Designing a minibinder against a bacterial MoaD/ThiS family protein

Target sequence: MKITVESLGLPTLSAVIGKRTEIALEAGTVADLVRHLTGRFGPKARQVLLDGDGNLDLTIQVMLNEEGFISRDELPRRLLKEGDHIRFMLLVGGG

Starting binder, 78 residues: GLPHIRASREEVLKILKDKLSKKDLKRLERFLKKNPAGPSNNYPFYNAPLIIVRDKKTGKEYLVVLHGDYYIIYFLED

Predicted starting complex, target first:
């Protein structure tokens, strides 16, 4: 399936994966997408997206489509489907 | 992080009404009516009511989030 991934307020991530990128992914969850991105785009993506325990960094908000933010506990349970739009956003700090 | 401002209901409309299509302005007005700002509306961020509306000229997106006594407008990057 193909997922649109957008990086907002995360200039280091945007430099690595692009501001808006189409990602081909086998069936999976939002957490599987995060693992895919860190595996494919390497240490810089990992450093931005993950904390020291390998979980999504607390400062990053994730929005699926326009459905609101996804909580950290929901990431491993929220299934992706063809054409979903995932936004990784830094909404606090920096600005 | 993304640029943002705090805004009352009236300030949200003042800032955005001339930027939005009639359709998105109606969507925003309905959102503000359904989700009024008030002291009892302290949501965890992942549960906060929100709406995305678009600048009719540039396509730039604005994210409006209810945050207790006020809304936050985030100016999403192109």

The site on the target combines hydrophobic strand residues (Leu8, Met63, Leu90), a loop from Glu66 to Ser71, and a glycine-rich tail from Leu91 to Gly95. All structures and outcomes here are computed, with no affinity measurements behind them.

Each mutant is compared with the parent sequence, the best design up to that point. Replaced residues always belong to the binder, and the partners they touch belong to the target.

1. Q: Binder Gly1 grazes the target's Gly9 and tail, while Arg54 forms a salt bridge with target Glu66. Is G1N/R54H a worse binder than the parent sequence? A: Yes, it is predicted to bind worse, and it has no reliable placement on the target. Losing the salt bridge may contribute, since histidine is shorter and mostly uncharged.

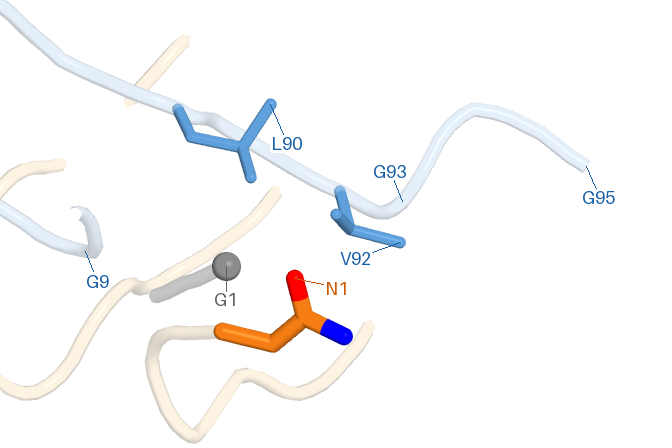
G1N near target Gly9, Leu90 and Val92, with the old side chain gray, the new one orange and target residues blue. Dashes in these pictures mark polar contacts in a single prediction; the text goes by what most predictions agree on, which may be fewer bonds.

2. Q: Gly1 makes only glancing contact, and strand residue Val65 has no steady partner. What is the net effect of G1S/V65I? A: A predicted gain, so both replacements are carried forward. Ser1 makes a backbone hydrogen bond with target Gly9 and rests against Leu90, while the longer Ile65 reaches target Phe69. Either could explain the gain.

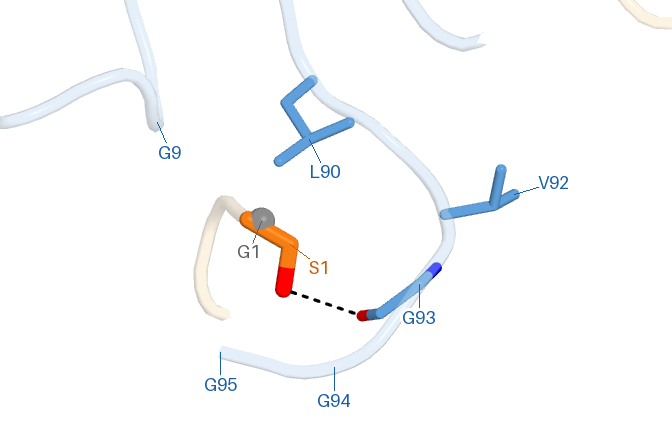
G1S near target Gly9, Leu90 and Val92.

3. Q: Loop residue Phe45 leans on target Val92. Binder Glu61 pairs with target Arg87 but lies near the acidic Glu6 and Glu66. Does F45P/E61N help, hurt or do neither? A: It hurts predicted binding badly, leaving the docking uncertain. Proline may distort the loop, and asparagine cannot keep the salt bridge.

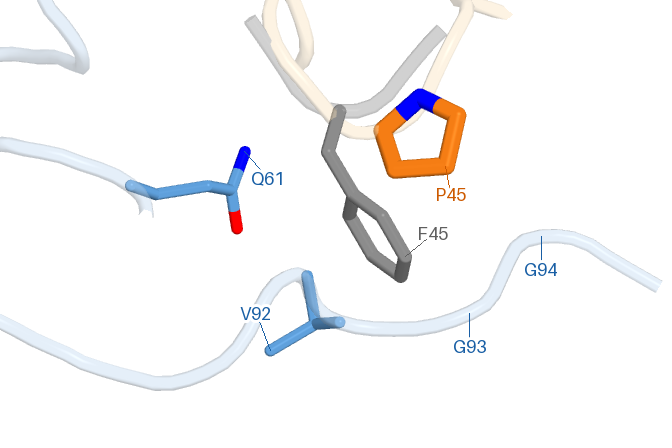
F45P near target Gln61, Val92 and Gly93.

4. Q: Leu2 nestles against target Leu8, Gly9 and Leu91, with a backbone hydrogen bond to Leu90. Binder Tyr46 meets target Ser71. Suppose L2A/Y46E is introduced: what happens? A: Binding is expected to weaken sharply, and no dependable complex emerges. Both replacements remove nonpolar surface, a plausible cause.

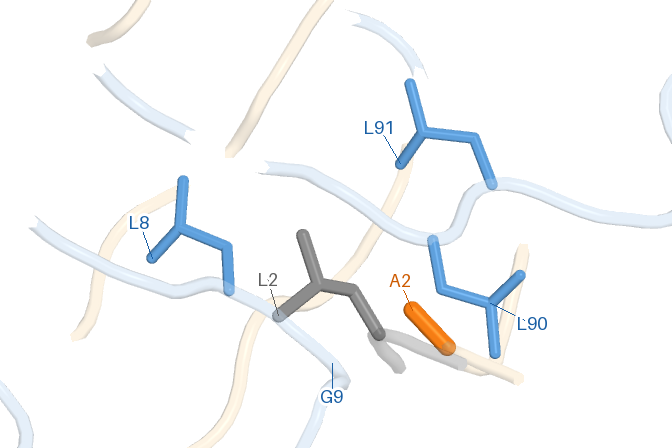
L2A near target Leu8, Gly9, Leu90 and Leu91.

5. Q: Binder Leu63, on a strand, brushes target Met63, Phe69, Met89 and Leu91, and the terminal Asp78 brushes Lys19. Is L63F/D78E bad news? A: Yes, predicted binding suffers greatly. Phe63 presses on both methionines and Glu78 stays peripheral, but the binder shifts, and Ser1 and Leu2 lose their hold on target Leu90. The ring may be too bulky here.

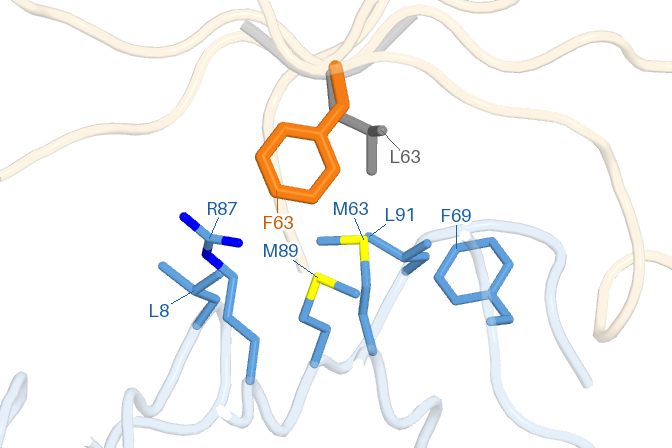
L63F near target Met63, Phe69, Met89 and Leu91.

6. Q: Phe45 touches target Val92, and Glu77 sits near the like-charged target Glu6. Does F45L/E77D bind worse than the parent sequence? A: No, it is predicted to bind better, and both replacements stay. Leu45 settles against target Leu91, although binder Tyr46 leaves Ser71. Asp77 remains near Glu6, so a better leucine fit is a plausible but unproven explanation.

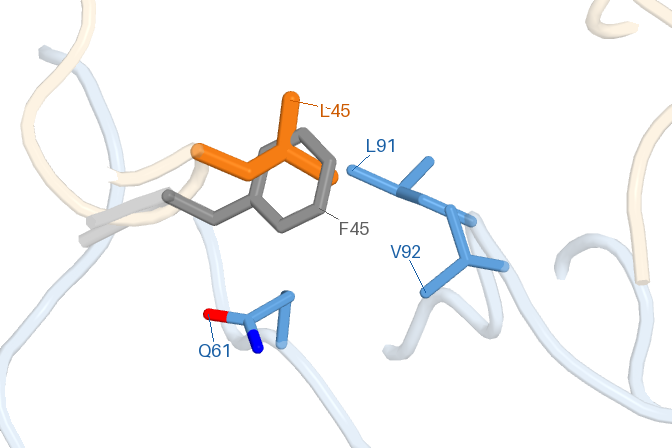
F45L near target Gln61, Leu91 and Val92.

7. Q: Leu2 lies against target Leu8 and Gly9, and Leu45 against Leu91. What is the net effect of L2Y/L45A? A: A large predicted loss, with no trustworthy binding arrangement. Tyrosine may crowd its space, while alanine may be too short to reach Leu91.

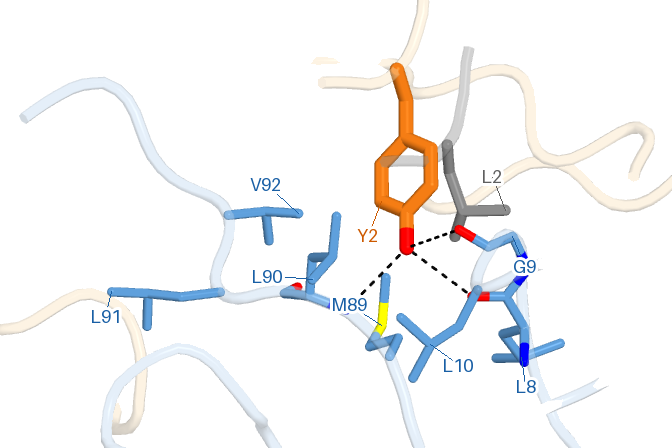
L2Y near target Leu8, Gly9, Leu90 and Leu91.

8. Q: Ser1 now touches target Leu90 and hydrogen bonds to the backbone of Gly9, Gly93 and Gly95. Asp77 is near target Glu6. Does S1G/D77E help or hurt? A: It hurts predicted binding. Gly1 keeps only the Gly9 bond, and Glu77 takes over from binder Leu76 in bonding to target Lys19. The lost grip on the tail probably matters.

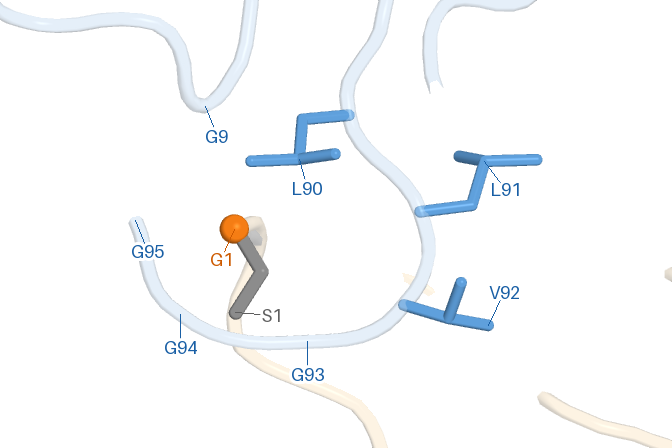
S1G near target Gly9, Leu90, Gly93 and Gly95.

9. Q: Ser1 holds the target's tail, and strand residue Leu50 covers target Met63, Gly68 and Phe69. What would S1G/L50R do? A: It would probably weaken binding severely, and the docking becomes unreliable. The drop exceeds that of the previous mutant, which also has Gly1, suggesting that a charge suits this hydrophobic patch poorly.

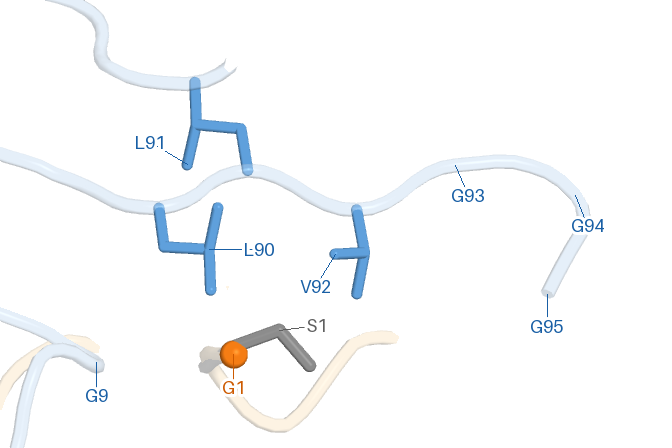
S1G near target Gly9, Leu90 and Val92.

10. Q: Ser1 bonds to the target's tail, and Arg54 pairs with target Glu66. Is S1Y/R54N bad news? A: Yes, predicted binding falls steeply. Tyr1 lies against target Leu90 and Gly93 without serine's hydrogen bonds, and Asn54 finds no steady partner. The loss of polar anchors at both places likely contributes.

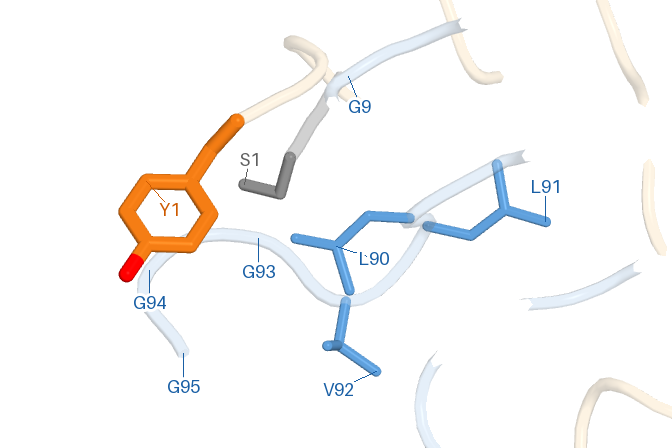
S1Y near target Gly9, Leu90, Gly93 and Gly95.

11. Q: Binder Leu63 lightly contacts the patch around target Met63, and Asp77 is near Glu6. Is L63A/D77Q a worse binder? A: Yes, far worse by prediction, with no settled position on the target. Glutamine should ease charge repulsion, so suspicion falls on alanine, which may leave a cavity.

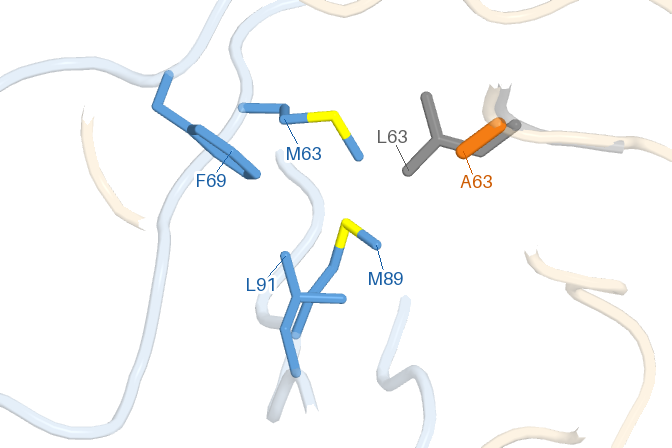
L63A near target Met63, Phe69, Met89 and Leu91.

12. Q: His4 grazes target Leu91, while strand residue Tyr74 rests on Leu91 and hydrogen bonds to its backbone. What is the net effect of H4F/Y74F? A: A predicted loss. Phe4 reaches target Val92 and Phe74 still touches Leu91, but the hydroxyl's bond is gone, as is Ser1's bond to target Gly93. The added nonpolar contact apparently does not compensate.

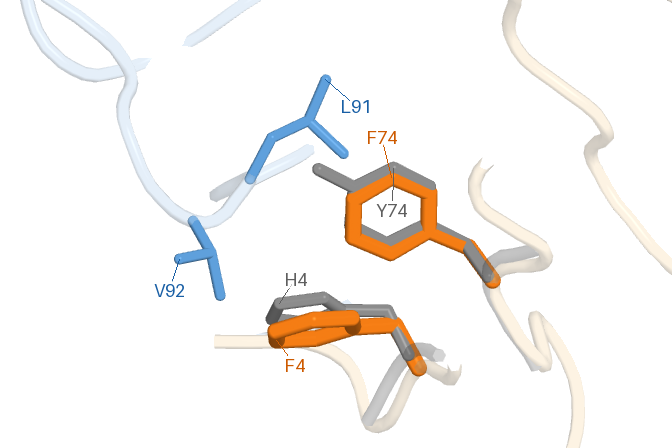
Y74F and H4F near target Leu91 and Val92.

13. Q: Ser1 and Tyr74 both hydrogen bond to the backbone of the target's tail. How does S1L/Y74M rate? A: It hurts predicted binding heavily, and no credible complex is found. Neither new side chain has a hydroxyl, which this flexible stretch may need to hold it in place.

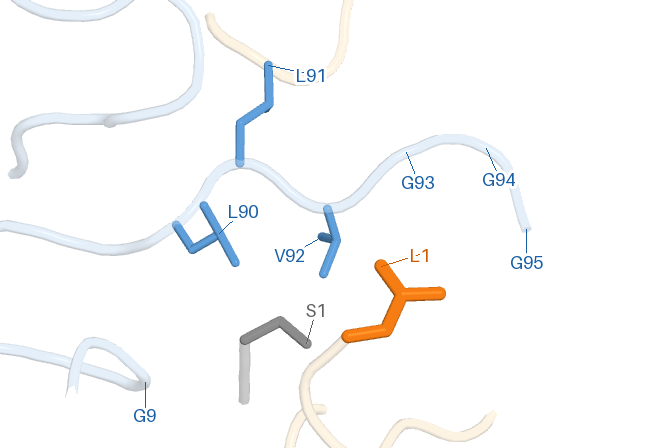
S1L near target Gly9, Leu90, Gly93 and Gly95.

14. Q: Leu2 sits against target Leu8 and Gly9, while Tyr46 only skims Gln61 and Phe69. Suppose L2H/Y46F is introduced: what follows? A: Binding is expected to weaken greatly, with the placement in doubt. Y46F is chemically mild, so the polar histidine beside target Leu8 is the likelier cause.

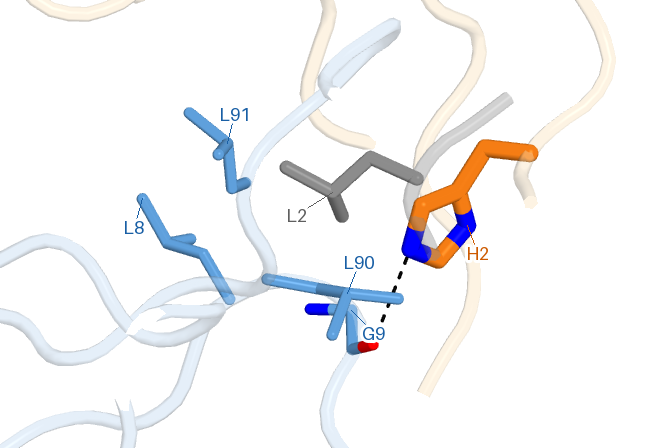
L2H near target Leu8, Gly9, Leu90 and Leu91.

15. Q: Leu2 contacts target Leu8, and Arg54 bridges to Glu66. Is L2W/R54H bad news? A: Yes, predicted binding suffers badly, and the docking is unresolved. Tryptophan is hydrophobic but may be too large, and histidine is unlikely to preserve the salt bridge.

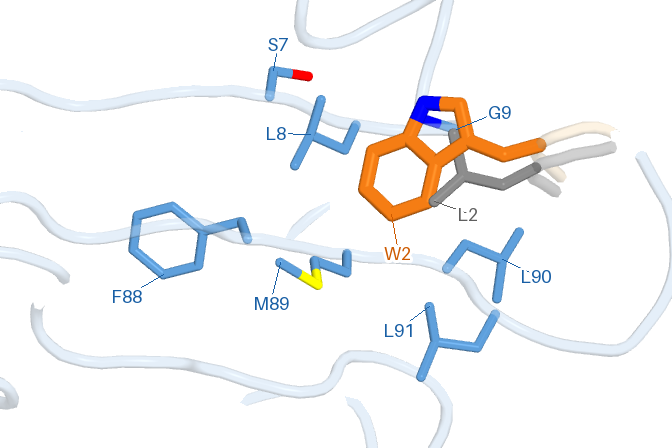
L2W, laid onto the earlier design's pose, near target Leu8, Gly9 and Leu90.

16. Q: Leu2 and Leu45 meet target Leu8 and Leu91, respectively. Does L2S/L45K bind worse than the parent sequence? A: Yes, it is predicted to bind much worse and lacks a convincing fit. Polar and charged side chains are probably poor partners for the target's leucines.

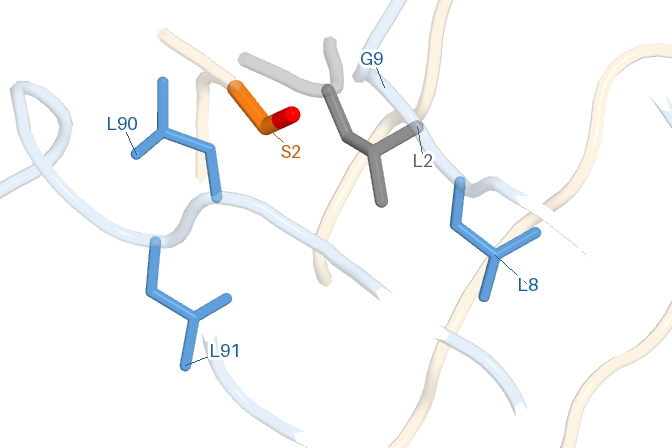
L2S near target Leu8, Gly9, Leu90 and Leu91.

17. Q: Binder Leu63 skims target Met63 and its neighbors, and Tyr74 bonds to Leu91. What is the net effect of L63T/Y74F? A: A large predicted loss, with no firm docking. Y74F accompanies a milder loss in mutant 12, hinting that the small, polar threonine adds damage of its own.

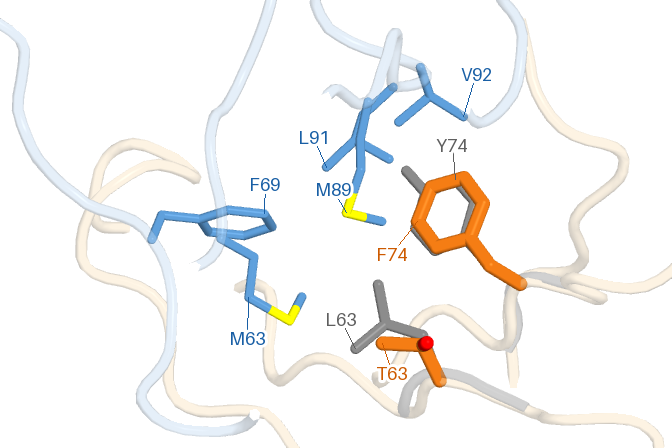
Y74F and L63T near target Met63, Phe69 and Leu91.

18. Q: Ser1 bonds to target Gly9 and the tail, while Tyr46 brushes Gln61 and Phe69. Does S1Q/Y46K help or hurt? A: It hurts predicted binding. Gln1 only grazes target Gly9, Leu90 and Val92, and Lys46 makes faint contact with Phe69. Glutamine is polar but perhaps too long to reproduce serine's bonds.

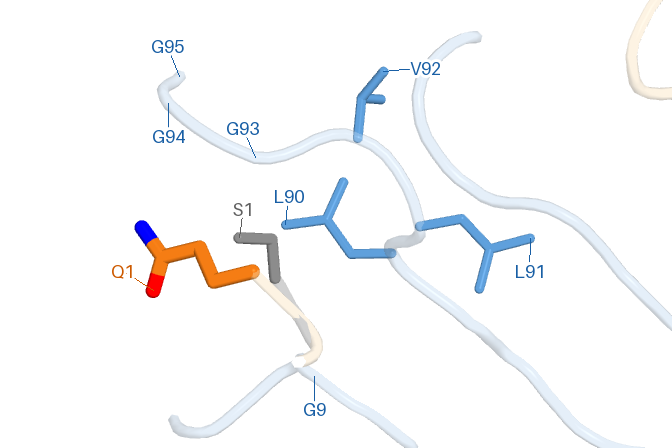
S1Q near target Gly9, Leu90 and Val92.

19. Q: Tyr46 lightly touches target Gln61 and Phe69, and Leu50 covers Met63, Gly68 and Phe69. What would Y46W/L50I do? A: It would likely improve binding, and both replacements are kept. Trp46 reaches target Ser71, and Ile50 adds Glu66 to the old contacts. Binder Leu45 gains target Gln61 and Phe69, and binder Leu63 gains Met63, though Ile52 loses it. Closer packing around Phe69 may explain the gain.

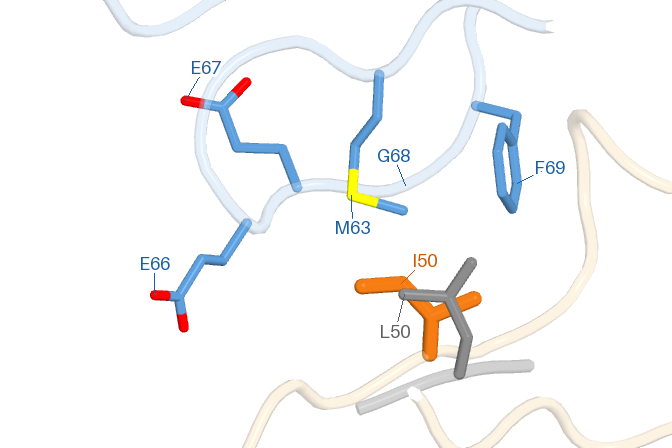
L50I near target Met63, Glu66, Gly68 and Phe69.

Mutant 19 is the best design overall. It carries G1S/F45L/Y46W/L50I/V65I/E77D, has a confidently modelled interface, and is predicted to bind far better than the starting binder.

Final sequence: SLPHIRASREEVLKILKDKLSKKDLKRLERFLKKNPAGPSNNYPLWNAPIIIVRDKKTGKEYLVILHGDYYIIYFLDD

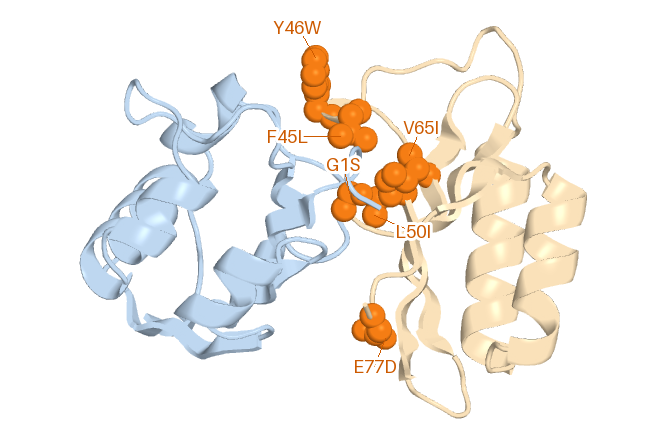
The final complex, with the target pale blue, the binder pale orange and side chains that differ from the start as orange spheres.

What does this target want? Replacements always come in pairs here, so each preference is an inference. Along the target's tail, the predictions favor hydroxyl groups: a small Ser1 bonding to the backbone of Gly93 and Gly95, and Tyr74 bonding to that of Leu91. Beside target Leu8, they favor binder Leu2, whose backbone pairs with Leu90. Every mutant with a smaller, polar or aromatic residue there fares far worse.

Around target Met63 and Phe69, the predictions favor medium-sized aliphatic side chains (binder Leu45, Ile50, Leu63 and Ile65), with Trp46 reaching Ser71 at the edge. They also favor keeping the salt bridges from binder Arg54 to target Glu66, which binder Arg27 joins in the final model, and from binder Glu61 to target Arg87. They weigh against long side chains at binder position 1, charges at 45, 46 or 50, and either enlarging or shrinking Leu63.